Side-chain replacements in a minibinder against an mRNA interferase

The target is an mRNA interferase from Candidatus Desulforudis audaxviator, or possibly one domain of it.

Target sequence: MEIKRGDVFLVNFNPARGSEQAGCRPAVVVQNDVGNKYGPTTIVIAVTTTLKDYPFLVKLSAGEGGLEKDSTANAAQVLTVDKLRLVRKLGNLTSEKMREINRALAVSLGLTLGETQD

Starting binder, 68 residues: SELEEDLEKSKEIIKSLARSIVKLLDAMEKVPEGSKEGELMKIALNIAQRMLVNMIRVYQIIKAKLAQ

In silico complex, binder last:
């Protein structure tokens, strides 16, 4: 199964414990494609329908990436997942949306690149 | 070859993440403890470190494939 940065997958977080969000939910692949090509894991950010105001939230409209509902990608909730937990590809995000996600991650990773230093 | 190209790409990604981690650690020294900015920097550091560890593993996998 080919996995690319910007893909939206249904991910099986079972036996994820500690919350009732256990089980399958959408996530956006954010690992680079060299990393996706090799190794048993990838890196994703969780997608939820929660509308909380966090600095790392990126809005996703219904239909984007094959999502059924308006959702948010939470760039602060970065997860390393085994590729076997990727159940099904729902779609992929546009380059424009990935630039928004890159900014949300790059507020994290962009602070690591020195851009957000006053 | 494709493996050699991917090896070089993985090395460049590792270097970029390492530089980002160093810059972030330096920037974190300059903000007040417990500030909102400092908390965001801690989240960023955690993300960058996870990506770095994963890419080091990827580099080793590619290197092992080239040795075969």
């Amino acid at each position: 199964m080919e996995i690319k940065r910007g893909d939206v997958f249904l991910v099986n977080f079972n036996p994820a414990r500690g919350s009732e969000q256990a089980g399958c939910r959408p996530a956006v692949v954010v690992q680079n494609d060299v990393g996706n090509k090799y190794g048993p894991t990838t890196i994703v950010i969780a997608v939820t329908t929660t509308l909380k105001d966090y600095p790392f939230l990126v809005k996703l409209s219904a239909g984007e990436g094959g999502l059924e509902k308006d959702s948010t990608a939470n760039a602060a909730q970065v997860l390393t997942v085994d590729k076997l937990r990727l159940v099904r590809k729902l779609g992929n995000l546009t380059s424009e949306k990935m630039r928004e996600i890159n900014r949300a991650l790059a507020v994290s990773l962009g602070l690591t690149l020195g851009e957000t230093q006053d | 070859s494709e493996l050699e190209e991917d090896l070089e790409k993985s090395k460049e990604i590792i270097k970029s993440l390492a530089r980002s981690i160093v810059k972030l650690l330096d920037a974190m020294e300059k903000v007040p403890e417990g500030s909102k900015e400092g908390e965001l920097m801690k989240i960023a550091l955690n993300i960058a470190q996870r990506m770095l560890v994963n890419m080091i593993r990827v580099y080793q996998i590619i290197k092992a494939k080239l040795a075969q």

All structures here are generated by a model, and every effect on binding is predicted from them rather than measured.

The starting design meets the target with two helices. On the first, E2 and D6 form salt bridges with the target's K37, while L3 and D6 rest against its Y38. The second runs from the target's P55 and F56, covered by binder L40, past its V78, touched by I47 and R50, and on to its Y38, where V58, I62 and K65 gather. Along the way, binder N54 hydrogen bonds to the target's Q31 and T41.

Each mutant is made from the best design so far, the incumbent, and compared with it. Replacements always refer to the binder.

Mutant 1. It seems from the prediction that E37Q and R50Q together are favorable to binding. Binder position 37 has no steady contact either way. R50 hydrogen bonds to the backbone of the target's V78; Q50 keeps that bond and adds bonds to the backbone and side chain of the target's T80. An amide both donates and accepts, which plausibly suits this strand, though neither replacement is tested alone. Both carry forward.

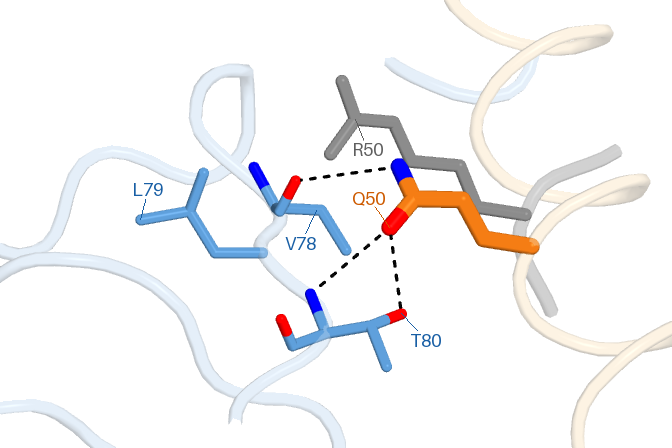
R50Q beside the target's V78, L79 and T80, with the old side chain in gray, the new one in orange and target residues in blue. Only one of the repeated predictions is pictured each time, with dashes for its possible hydrogen bonds; the text follows the consensus of the predictions, so the two can differ.

Mutant 2. The I61H and K65V variant shows sharply reduced predicted binding. In the incumbent, both positions lean on the target's Y38, and the mutant cannot be placed reliably. A polar ring and a short, branched side chain may cover the tyrosine poorly, but their effects cannot be separated.

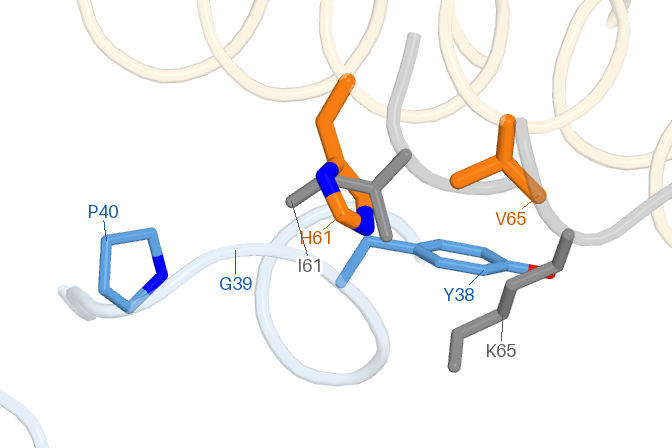
I61H and K65V with the target's Y38, G39 and P40.

Mutant 3. Given M41L, the variant is expected to surpass the incumbent. Neither side chain holds a steady contact, although binder I43 now touches the target's A76, as it does in the starting design. The benefit may be indirect, with the less flexible leucine steadying the second helix. M41L stays.

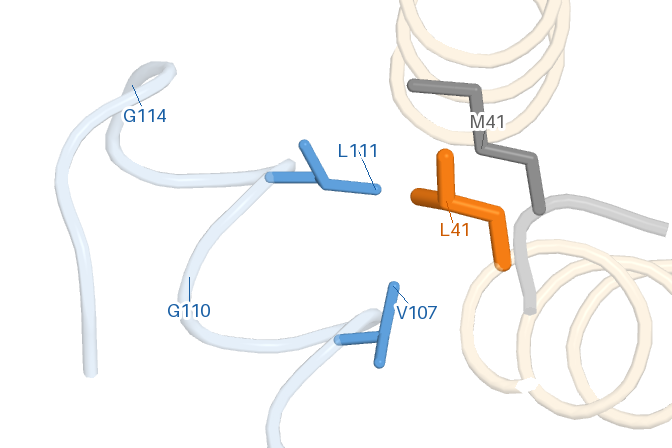
M41L with the target's V107, G110, L111 and G114.

Mutant 4. With L3R and L41F, the modelled grip is looser than before. L3 lies against the target's Y38, which arginine only grazes. F41 brushes the target's L113, and binder M55 picks up the target's N32. A new positive charge near the target's K37 or extra bulk at binder position 41 could be responsible. Both are dropped.

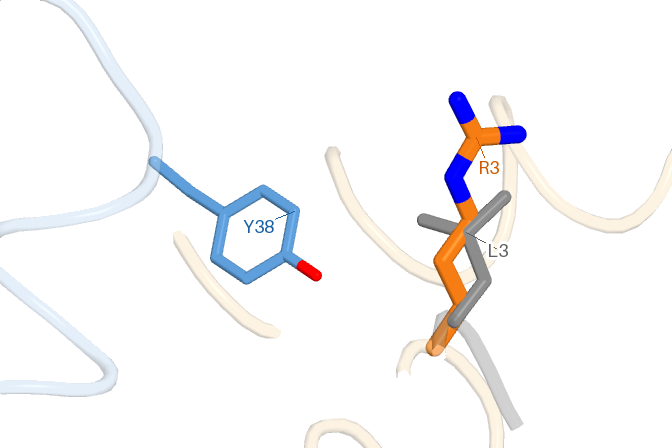
L3R next to the target's Y38.

Mutant 5. I62Y is predicted to shift binding very unfavorably. The isoleucine sits against the target's Y38, while the mutant finds no dependable position on the target. Tyrosine may simply be too large for this spot.

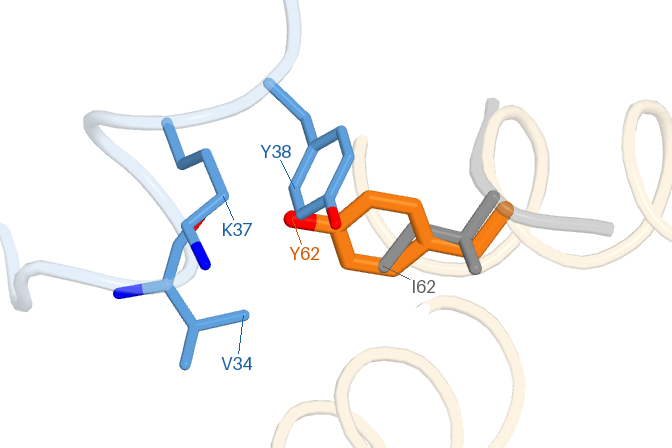
I62Y, laid onto the earlier design's pose, with the target's V34, K37 and Y38.

Mutant 6. For K36L, the computed binding call is essentially unchanged. Neither lysine nor leucine engages the target steadily, so the added hydrophobic surface apparently has nothing to cover. The incumbent keeps K36.

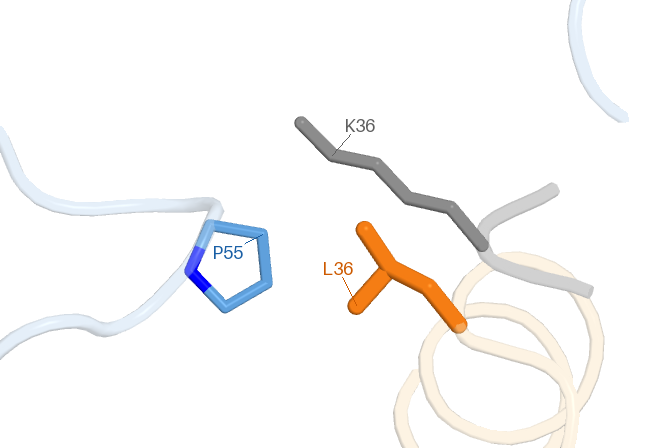
K36L and the target's P55.

Mutant 7. It seems that L24F, placed in the modelled incumbent, is unfavorable to binding. Leucine has no steady contact here, whereas phenylalanine reaches the target's V107. That added contact does not explain the decline; perhaps the ring disturbs how the helices sit. L24 remains.

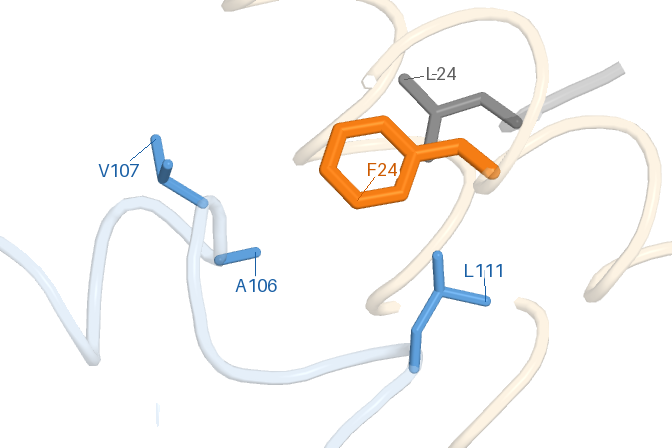
L24F with the target's A106, V107 and L111.

Mutant 8. The I62T variant shows greatly reduced binding in the prediction. Isoleucine's contact with the target's Y38 gives way to a complex that cannot be modelled with confidence. Threonine is branched like isoleucine, but smaller and more polar. Taken with I62Y, this suggests that the position needs a nonpolar side chain of about the original size.

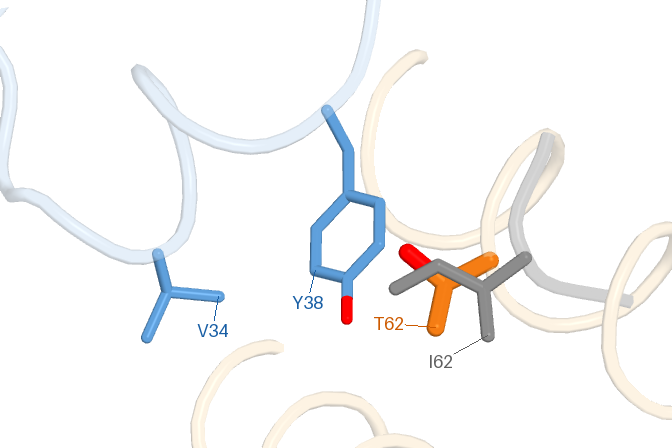
I62T with the target's V34 and Y38.

Mutant 9. Given I47F, the variant is expected to surpass the incumbent by a wide margin. Isoleucine touches the target's V78, but phenylalanine also reaches its V30, L105, L111 and L113. The binder shifts, with S16 gaining a hydrogen bond to the target's T112 and M51 meeting its N32. The ring appears to fill a hydrophobic pocket that isoleucine only borders. This mutant becomes the incumbent.

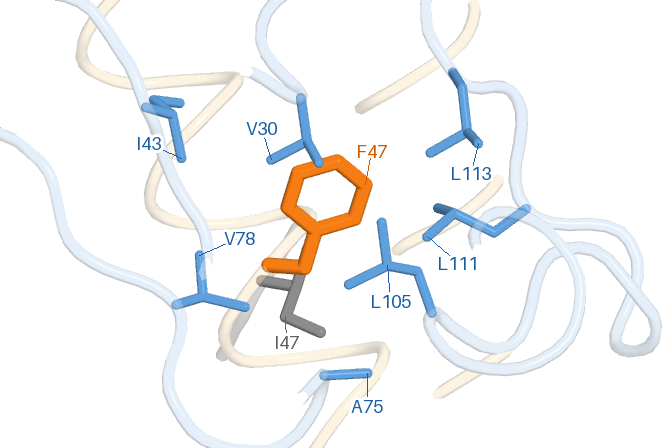
I47F among the target's V30, I43, A75, V78, L105, L111 and L113.

Mutant 10. With E2N and A48G, the predicted grip is no tighter or looser than before. Binder position 2 gives up its salt bridge to the target's K37, and position 48 nearly loses touch with the target's L111. Elsewhere, binder E39, F47 and M55 gain contacts with the target's F56, I43 and V34, respectively. These may offset the losses, or the salt bridge may be worth little. Neither replacement is kept.

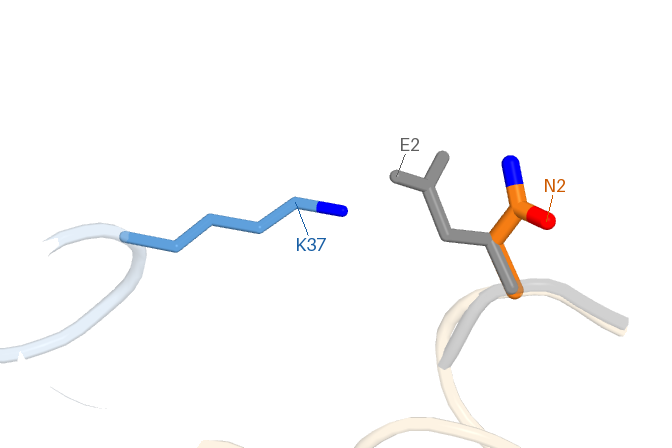
E2N and the target's K37.

Mutant 11. S10A and A44G leave computed binding about where it was. Binder position 10 skims the target's V34 either way. A44 lightly touches the target around L105, and glycine makes a backbone-to-backbone hydrogen bond with that leucine, possibly by allowing a closer approach. However, binder S20 and F47 lose the target's L111, so the changes may cancel. The incumbent stands.

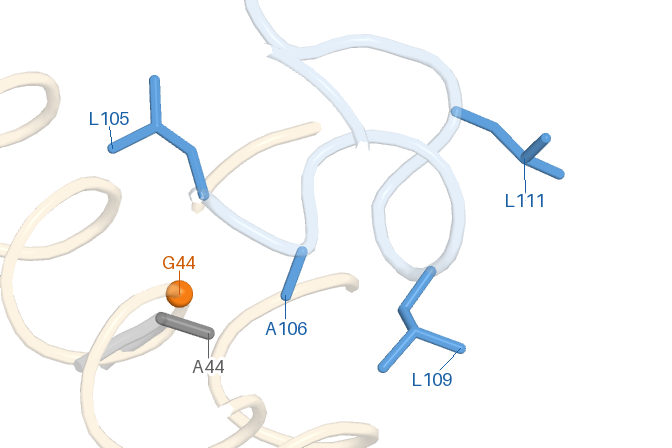
A44G with the target's L105, A106, L109 and L111.

Mutant 12. For I13V with F47E, the predicted binding call is severely weakened. In the incumbent, I13 touches the target's V34 and G114 while F47 occupies the hydrophobic pocket; the mutant has no trustworthy placement. Burying a carboxylate among leucines and valines is costly, making F47E the likelier cause, although I13V could contribute.

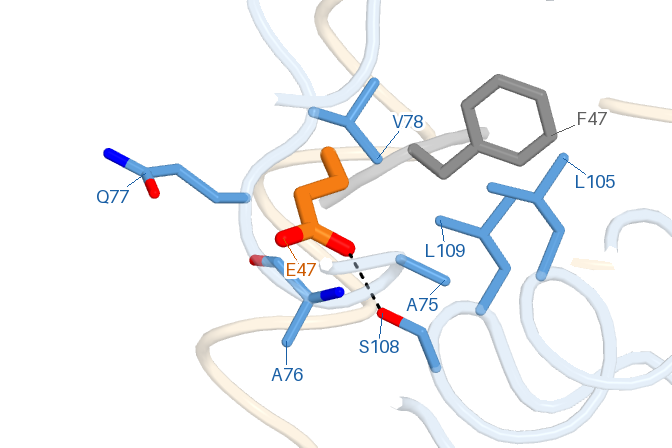
F47E with the target's A75, A76, Q77, V78, L105, S108 and L109.

Mutant 13. It seems from the model that A44P and M55F are highly unfavorable to binding. A44 lies close to the target's L105 and M55 against its G35, and the mutant settles into no convincing arrangement. Proline disrupts a helix's backbone hydrogen bonding, and a rigid ring may not fit where methionine bends. Either could account for the result.

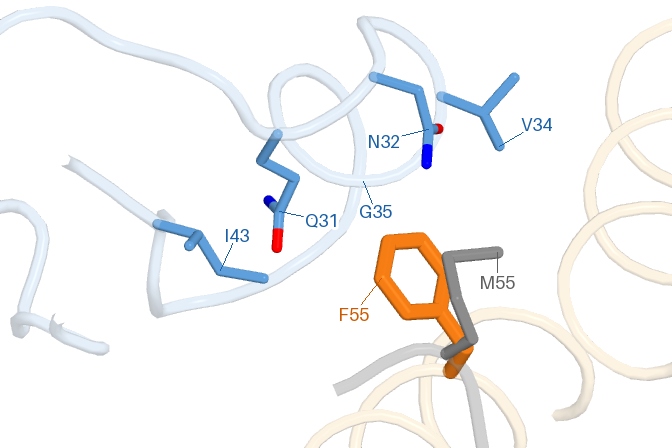
M55F with the target's Q31, N32, V34, G35 and I43.

Mutant 14. The L3N and S16N variant shows roughly unchanged predicted binding. N3 swaps nonpolar contact with the target's Y38 for a hydrogen bond to it, while N16 loses serine's bond to the target's T112. Binder S20 and F47 also let go of the target's L111, and M51 of its N32. Either the new bond compensates or these contacts matter little. Neither replacement carries forward.

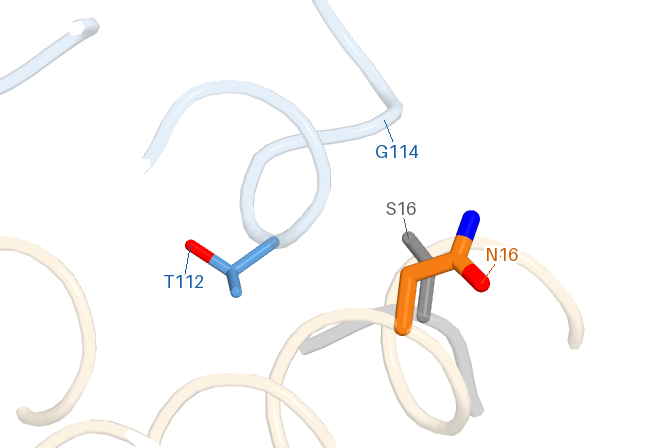
S16N with the target's T112 and G114.

Mutant 15. Given N54K, the variant is expected to fall far short of the incumbent. N54 hydrogen bonds to the target's T41 and T80 and rests on its I43. Lysine still bonds to T41 and touches the target's Q31, but binder S16, F47 and M51 lose the target's T112, V30 and N32, respectively. The long, charged side chain probably fits badly and unsettles the wider interface.

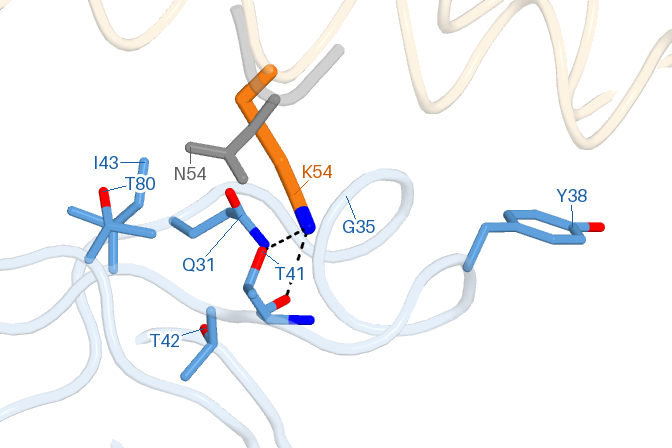
N54K with the target's Q31, G35, Y38, T41, T42, I43 and T80.

Mutant 16. The I56L variant's modelled grip is about as tight as before. Neither side chain has a steady partner on the target, which fits a neutral swap between similar residues. Binder F47 loses the target's L111 without evident cost. I56 stays.

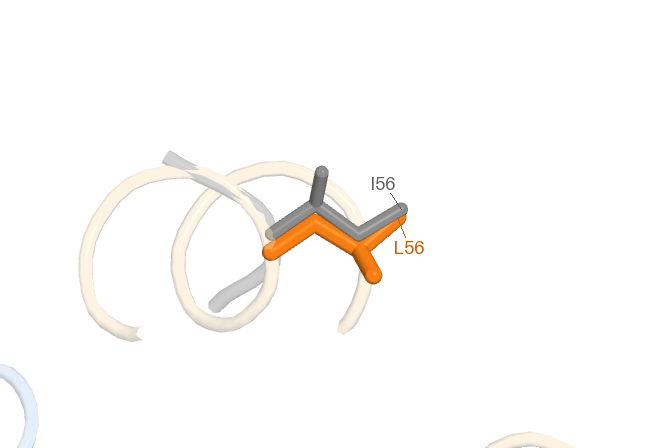
I56L, with no target residue close enough to be drawn.

Mutant 17. E39F and L40M together shift predicted binding favorably. E39 has no steady contact, and in this incumbent L40 only grazes the target's A106. Now F39 lies against the target's F56, and M40 covers its P55 and F56. An aromatic ring and a flexible nonpolar chain plausibly suit this hydrophobic loop, though the credit cannot be divided. Both join the incumbent.

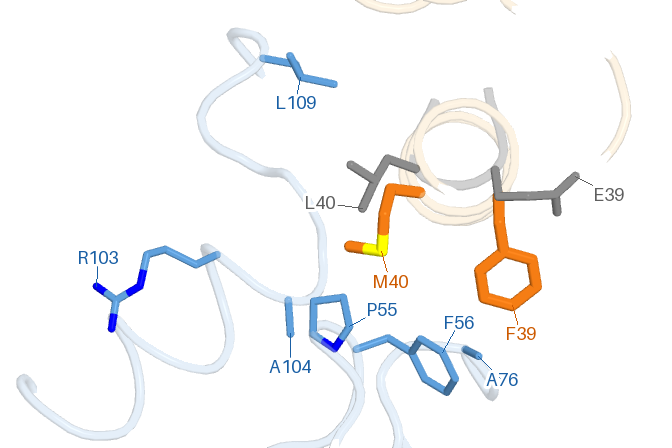
E39F and L40M with the target's P55, F56, A76, R103, A104 and L109.

Mutant 18. For E2L with N54V, the computed binding call is about unchanged. L2 forfeits the salt bridge to the target's K37. V54 trades hydrogen bonds with the target's Q31 and T41 for nonpolar contact with its I43, and binder A48 loses the target's L111. Set beside N54K, this suggests that a compact, uncharged residue matters more at position 54 than the hydrogen bonds do. The incumbent is retained.

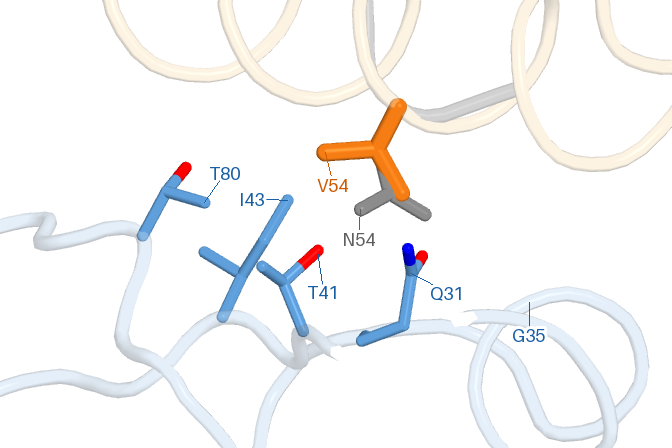
N54V with the target's Q31, G35, T41, I43 and T80.

Mutant 19. It seems that R57L is inconsequential for predicted binding. Both side chains rest on the target's P40, so arginine probably contributes through its hydrocarbon stem, which leucine can imitate. Binder F47 gains the target's I43 while L24 loses the target's L109. The replacement is not kept.

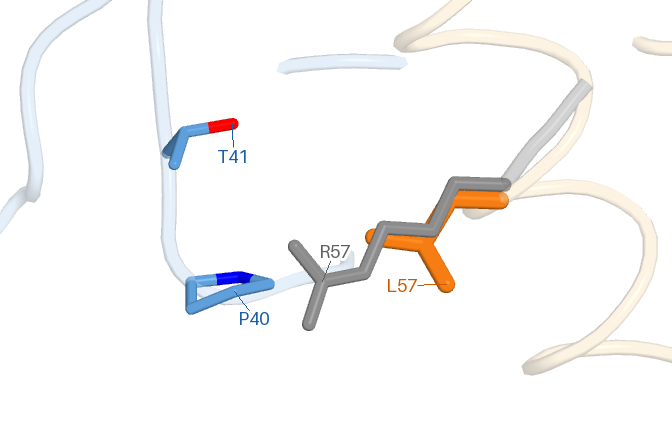
R57L with the target's P40 and T41.

The best design overall is mutant 17, carrying E37Q, E39F, L40M, M41L, I47F and R50Q. Its interface is modelled confidently, and it is predicted to bind far better than the starting design.

Final sequence: SELEEDLEKSKEIIKSLARSIVKLLDAMEKVPEGSKQGFMLKIALNFAQQMLVNMIRVYQIIKAKLAQ

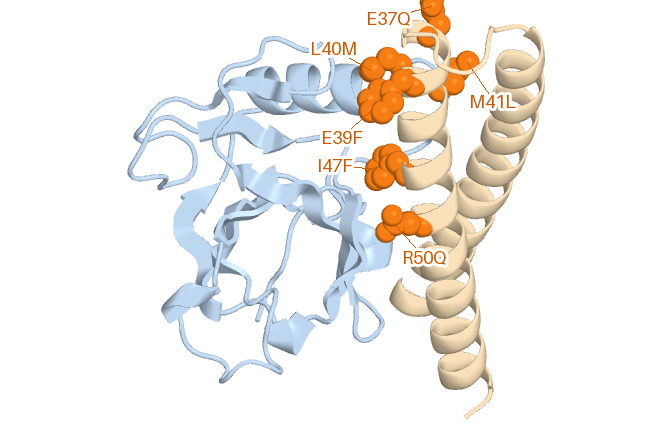
The whole final complex, with the target in pale blue, the binder in pale orange and side chains that differ from the start as orange spheres.

What the predictions favor for this target is chiefly a well-fitted second helix. The clearest preference is phenylalanine at binder position 47, in the pocket formed by the target's V30, V78, L105, L111 and L113. Another is isoleucine at binder position 62, against the target's Y38. The predictions also favor the F39 and M40 pair over the target's P55 and F56 loop, leucine at binder position 41, and Q50, tested only alongside Q37, hydrogen bonding to the target's V78 and T80. Binder position 54 appears to need something compact and uncharged, while the salt bridge from E2 and the charge on R57 look dispensable.

The predictions argue against tyrosine or threonine at binder position 62, lysine at 54 and phenylalanine at 24. Glutamate at 47 and proline at 44 are also chemically suspect, though each was tried only in a pair, and I61H with K65V and L3R with L41F are likewise disfavored as pairs. Added bulk appears to pay where the target offers a pocket or a nonpolar patch with room to receive it.